Client: What is the target, and where is the site?

Consultant: It is an F5/8 type C domain-containing protein from Scleractinia, the stony corals. The site is mostly loops, with some adjoining strands. Every structure and verdict on binding here comes from computation, not experiment.

Client: The target sequence is: MLLVSEFPALGVEKQLITDTQMTASSKADLPKLNASSGRLNFNSAWCSANSNELPLFLQIDLHEIHIITAVATQPRHSNIGNVQSVTKYNLNYSEDGANWRIYQHNGKDKKFLGNLVEDIATKTHLPIPVKARLIRFLPLGMMSSTCMRVEVYGEKSSTESTGKWSSKK

The starting minibinder, our first incumbent, is: YTERVKNYIKNLEFLMVMYNDPDDQELRKDVIVQMRQLLEVMKKSPEVSEELIEEFEEIIEKYQEQWDEENA

Here is the predicted structure of the unmutated complex.
Amino acid sequence: MLLVSEFPALGVEKQLITDTQMTASSKADLPKLNASSGRLNFNSAWCSANSNELPLFLQIDLHEIHIITAVATQPRHSNIGNVQSVTKYNLNYSEDGANWRIYQHNGKDKKFLGNLVEDIATKTHLPIPVKARLIRFLPLGMMSSTCMRVEVYGEKSSTESTGKWSSKK
Amino acid sequence: YTERVKNYIKNLEFLMVMYNDPDDQELRKDVIVQMRQLLEVMKKSPEVSEELIEEFEEIIEKYQEQWDEENA
């Protein structure tokens, strides 16, 4: 049996998710490397100012609860073949911005592999989808510099705007 | 382009070495998947030699067999 969840990109790449919805733990003051530059297939990336803040994160606030089914990452865009990237990361998520969970699989924090090939985006499905308004990519390793471009996949929750929903259906 | 591809292969092999903890087994599996994705890009590129493609196929098979034995 194969469960196929073909939910669309939520719009980081296409800028449906606006710049103000994207923030980071350390913001480069240069427009080229700030959080909102961390969009899949853009010609730049989010890059951390340095790696001494903990936790490091790139955050997307979707403003509404969504069911998150997958994420994708890419290294910083570069024409010289020197890869600057997050090599592995955790996902942190929240419905309210105050109560956060690290995505777990099989009872352990899931380590997502970053991407070491500039021209390939790696989409990773979450084994079990989660409800979230806010998503954080938490770098755990890097090659050269802590940089990433991202996308998030899913759909709005059907109960978000019209009241309560039953978790027993 | 060929030199960039060789660097990507080196980077991916380096991760297989760095991610040797028992808790990294899923991560090692994912590195192999990225190797296969790179292989498919290489096969579509006229600049990449058949010899390099065959060499990388053997590298991928080696790591896949190692992973299978560790997780059997």

Consultant: The binder has 72 residues, so any higher number belongs to the target.

Client: The first step is Arg4→Lys/Tyr8→Val, in helix 1. Arg4 rests on Gly81, and Tyr8 on Val83 and Val117. How would you describe the impact on binding?

Consultant: Negative, by prediction. No reliable pose emerges. Smaller side chains may lose their reach, but neither edit can be blamed alone.

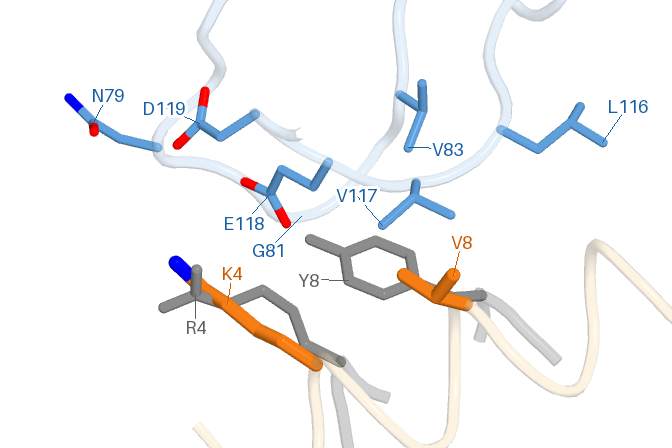
Arg4→Lys/Tyr8→Val near Gly81, Val83 and Val117, with old side chains gray, new ones orange and target residues blue. Only one of the repeated predictions is pictured each time, with dashes for its possible hydrogen bonds; some don't hold up in repeat predictions, and the text doesn't count them.

Client: Loop residue Asp24 forms a salt bridge with Lys111. Say we make Asp24→Lys: gain, loss or no real change?

Consultant: A predicted loss, with uncertain placement. A positive charge probably fares poorly beside the target's lysines.

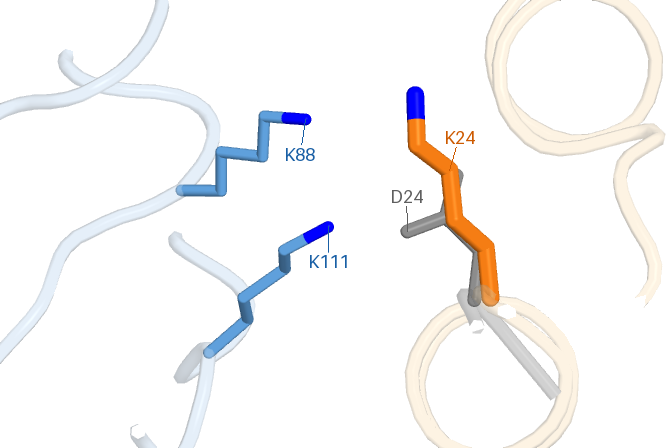
Asp24→Lys laid onto the incumbent's pose, near Lys88 and Lys111.

Client: Val31, in helix 2, packs against Leu113. What does Val31→Ile do to the complex?

Consultant: It is predicted to strengthen it, and becomes the incumbent. Ile31 keeps that contact, while binder Leu15 gains Thr87. The extra carbon plausibly improves the hydrophobic fit.

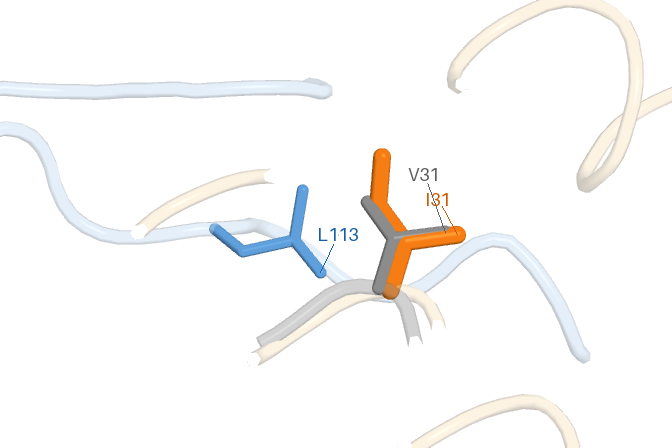
Val31→Ile beside Leu113.

Client: Leu27, in helix 2, lies against Lys111 and Leu113. Is Leu27→Phe bad news?

Consultant: Yes, the prediction is worse. The ring adds Lys88 and Phe112, but binder Leu15 and Tyr19 lose Thr87. Its bulk may pull helix 1 away, despite new hydrogen bonds from helix 2.

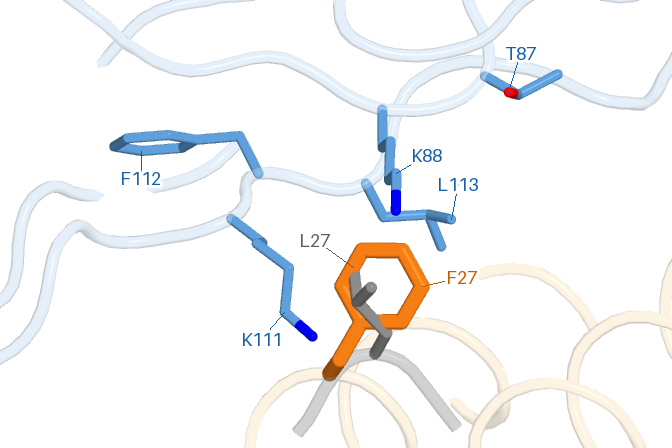
Leu27→Phe among Thr87, Lys88, Lys111, Phe112 and Leu113.

Client: Tyr8 touches Val83 and Val117; Tyr19 hydrogen-bonds to Thr87 and packs on Lys88. Is Tyr8→His/Tyr19→Asn an improvement?

Consultant: No, a large predicted regression. His8 keeps only Val117, Asn19 hydrogen-bonds to Lys88, and helix 2 loses Ile120. Reduced packing may outweigh the new polar contacts.

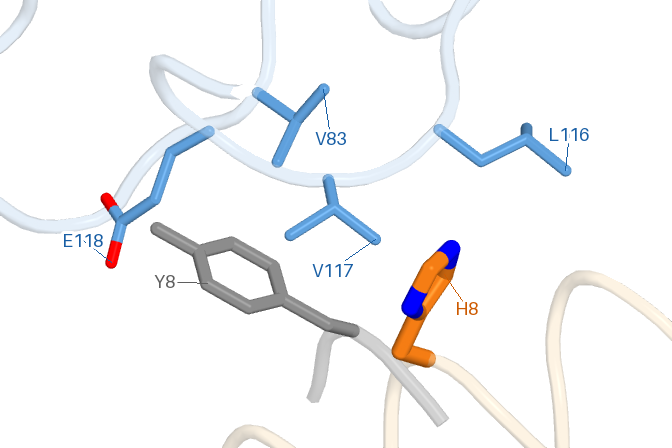
Tyr8→His near Val83 and Val117.

Client: Asp24 pairs with Lys111, and Asp30 touches Leu113. Claim: Asp24→Tyr/Asp30→Tyr binds about as well as the incumbent. True or false?

Consultant: False; predicted binding is far worse, with no dependable pose. Removing two acids from a face that meets lysines is a plausible cause.

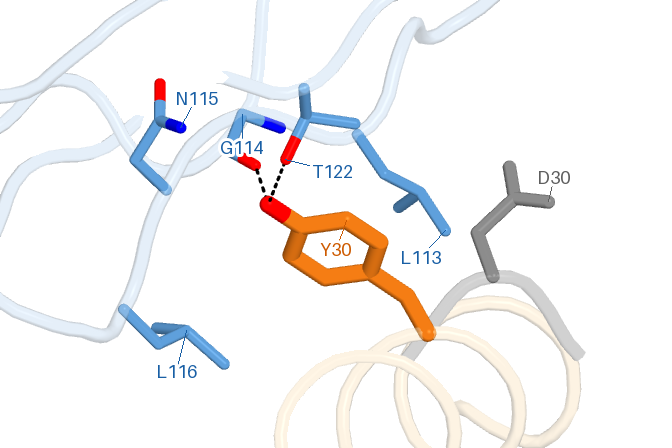
Asp30→Tyr near Leu113 and Thr122.

Client: Gln37, in helix 2, leans on Ile120. What impact does Gln37→His have?

Consultant: A strongly negative one, the prediction says. The binder finds no convincing position; perhaps a rigid ring cannot adapt as glutamine does.

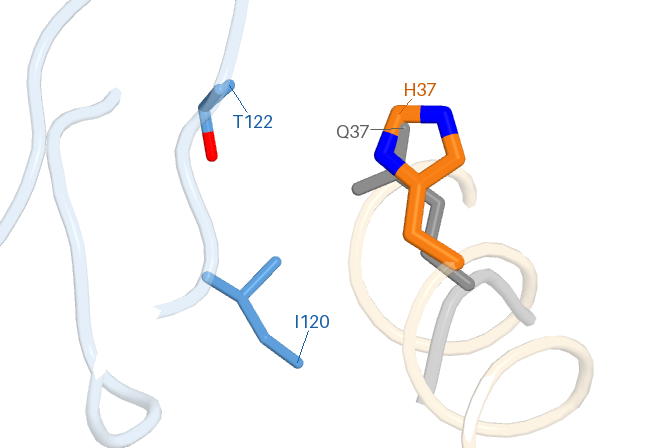
Gln37→His near Ile120 and Thr122.

Client: Gln34 packs on Leu113 and Asn115 and hydrogen-bonds to the Gly114 and Leu116 backbone. With Gln34→Tyr, gain, loss or neither?

Consultant: A heavy predicted loss, leaving the pose unresolved. Tyrosine probably cannot reproduce the amide's fit to that backbone.

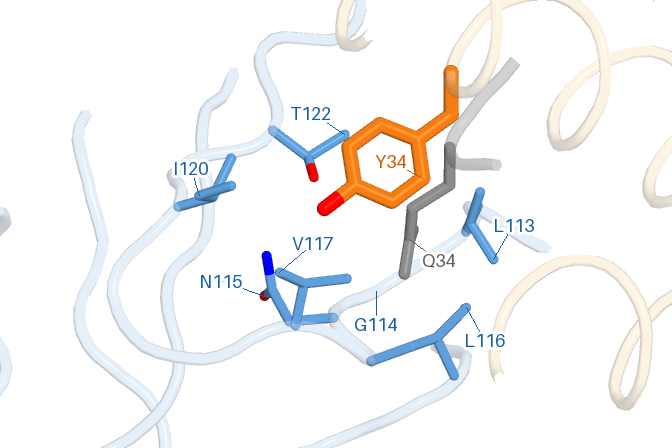
Gln34→Tyr beside the loop from Leu113 to Val117.

Client: Tyr8 still covers Val83 and Val117. What does Tyr8→Ile do to the complex?

Consultant: It weakens it greatly in the prediction, with no trustworthy pose. Apparently a branched hydrophobe is unsuitable, even beside valines.

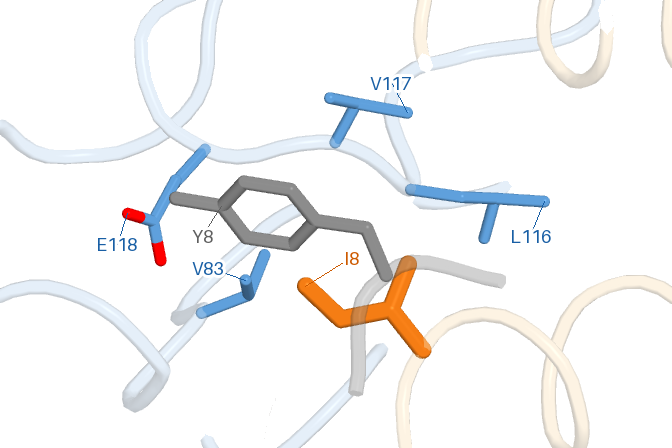
Tyr8→Ile near Val83, Val117 and Glu118.

Client: Leu38, in helix 2, only grazes Val117 and Ile120. Is Leu38→Phe bad news?

Consultant: Yes, very bad by prediction. No clear placement results, so that light contact may not mean there is room for a ring.

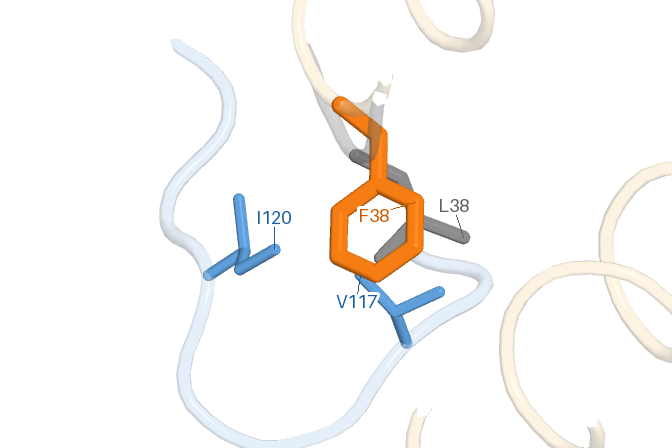
Leu38→Phe near Val117 and Ile120.

Client: Does Leu27→Val improve on the leucine's packing against Lys111 and Leu113?

Consultant: No, computed binding regresses sharply and the pose is uncertain. Valine may shorten the contact while offering no hydrogen bond in return.

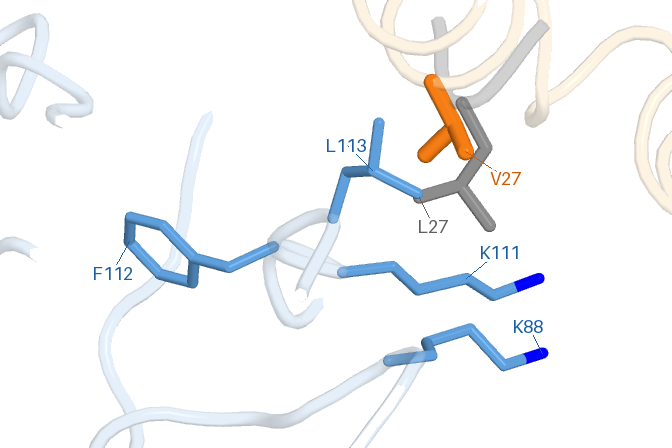
Leu27→Val near Lys111 and Leu113.

Client: Arg4 rests on Gly81, and Phe14 just brushes Met143. Claim: Arg4→Tyr/Phe14→Trp leaves binding about equal. True or false?

Consultant: False; it is predicted to be far worse. Trp14 packs on Met143, but Tyr4 makes no lasting contact and binder Leu27 loses Lys111. Either larger ring might disturb the fit.

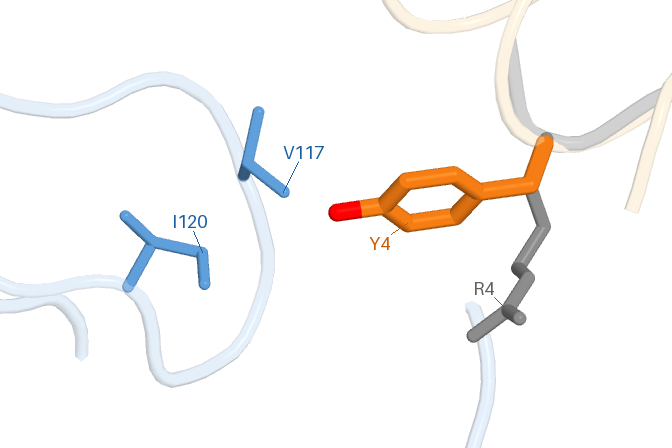
Arg4→Tyr near Val117 and Ile120, with the incumbent laid onto the new pose.

Client: Back to Tyr8, on Val83 and Val117. How does Tyr8→Gln affect binding?

Consultant: Positively, by prediction, and it becomes the incumbent. Gln8 packs on Val83 and Glu118 and hydrogen-bonds to the Glu118 backbone. Binder Ile31 gains Leu116, and Gln34 bonds to Thr122. A flexible amide may reach a partner that valine, isoleucine and histidine cannot.

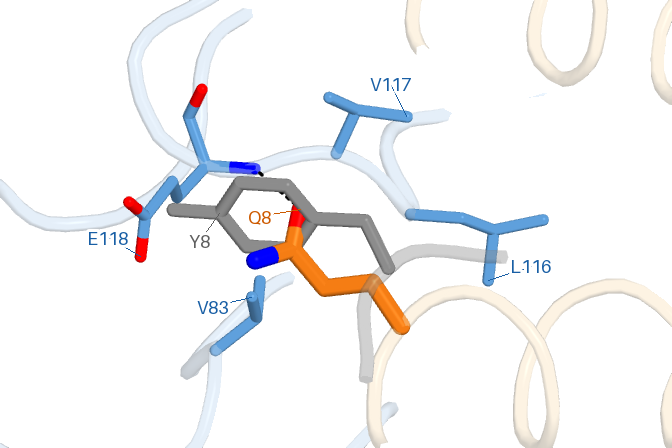
Tyr8→Gln near Val83 and Glu118.

Client: Leu27 now touches Lys88, Lys111, Phe112 and Leu113; Phe56, in helix 3, has no stable target contact. Is Leu27→Asn/Phe56→His a gain, a loss or neither?

Consultant: A predicted gain, giving a new incumbent. Asn27 hydrogen-bonds to the Lys111 backbone and keeps Leu113, while His56 stays off the interface. The pose shifts: binder Asn11 bonds to the Leu116 backbone, Phe14 packs on Leu116 and Met143, and Gln8 loses its contacts. The backbone bonds may help, but the two edits' contributions cannot be separated.

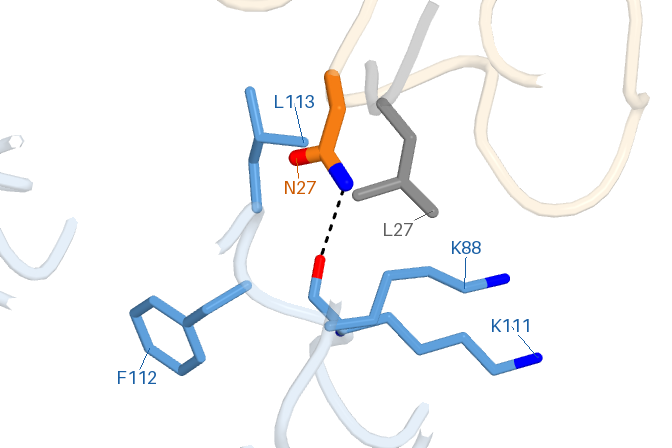
Leu27→Asn near Lys111 and Leu113.

Client: Gln34 touches Leu113 and bonds to Thr122 and the Gly114 and Leu116 backbone; Leu38 touches Val117. What does Gln34→Ser/Leu38→Ala do to the complex?

Consultant: The prediction is a much weaker complex. Ala38 keeps Val117, but Ser34 merely touches Leu116, and binder Asn11 and Glu26 lose their polar links to Leu116 and Lys110. Serine looks too short for glutamine's bonds, though alanine may share the blame.

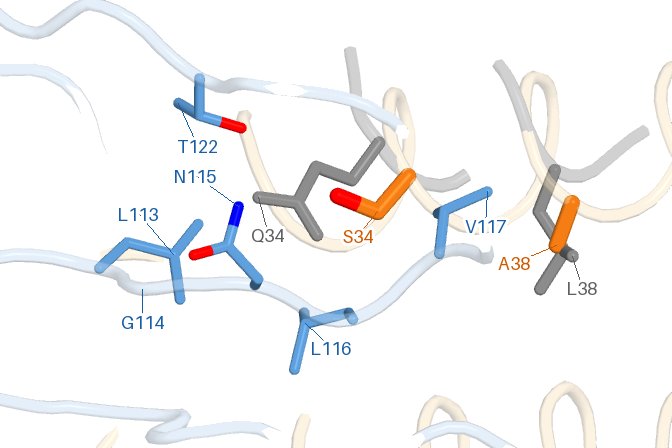
Gln34→Ser/Leu38→Ala beside the loop from Leu113 to Val117.

Client: Asn27 bonds to the Lys111 backbone and touches Leu113. Is Asn27→Gln bad news?

Consultant: Yes, a steep predicted decline, without a credible pose. One more methylene probably puts the amide out of register.

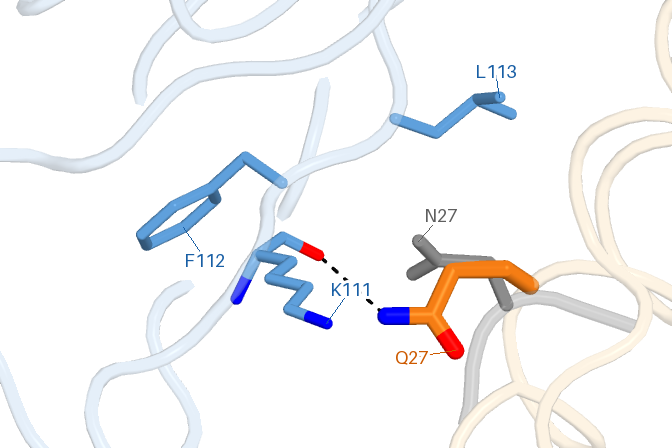
Asn27→Gln near Lys111, Phe112 and Leu113.

Client: Asn11, in helix 1, packs on Leu116 and bonds to its backbone. Is Asn11→Trp an improvement?

Consultant: No, a major predicted regression. Trp11 still touches Leu116 but drops the bond, and binder Gln34 loses Thr122. Bulk seems a poor substitute for that hydrogen bond.

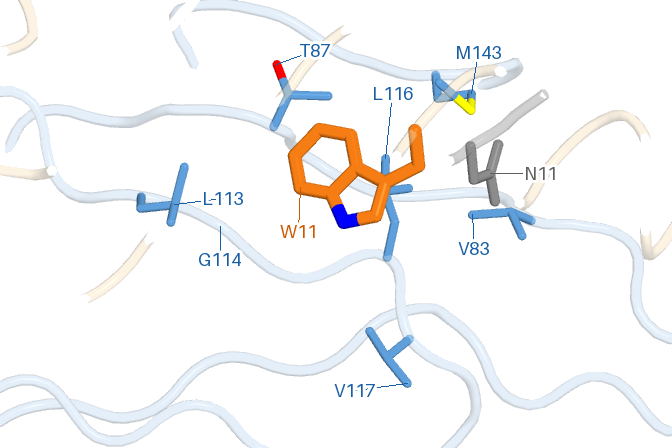
Asn11→Trp near Leu116 and Val117.

Client: Asp30 hardly reaches Leu113. Claim: Asp30→Met binds about equally. True or false?

Consultant: False; predicted binding falls a long way, and no firm pose remains. The contacts do not explain it, though the lost charge may matter.

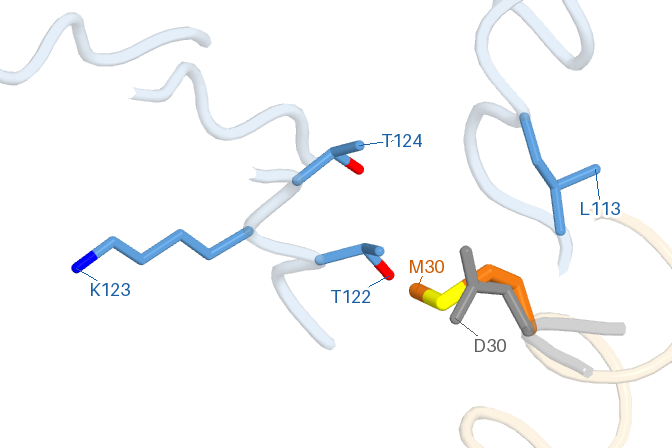
Asp30→Met near Leu113, Thr122 and Lys123.

Client: Which design is best overall?

Consultant: The one carrying Tyr8→Gln/Leu27→Asn/Val31→Ile/Phe56→His. It is predicted to bind far better than the start, with a confidently modelled interface.

Its sequence is: YTERVKNQIKNLEFLMVMYNDPDDQENRKDIIVQMRQLLEVMKKSPEVSEELIEEHEEIIEKYQEQWDEENA

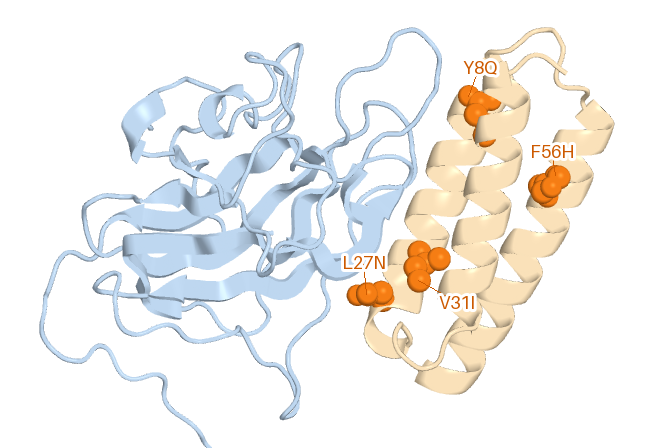
The final complex, target pale blue and binder pale orange, with changed side chains as orange spheres.

Client: So what does this target want from a binder?

Consultant: The predictions favor hydrophobic packing combined with amides that reach the target's backbone. Binder Phe14, Leu15, Met18, Ile31 and Leu38 cover Leu113, Leu116, Val117 and Met143, with Gln37 on Val117 and Ile120. Asn11, Asn27 and Gln34 bond to the backbone at Lys111, Gly114 and Leu116. Glutamine is also favored at position 8, although its contacts do not survive the pose shift.

Charge pairing completes the modelled interface: binder Asp23, Asp24 and Glu26 meet Lys111, Lys88 and Lys110, and Arg4 meets Glu118. The predictions argue against replacing Asp24 or Asp30, putting new rings at 11, 27, 34, 37 or 38, using branched hydrophobes at 8, and lengthening Asn27.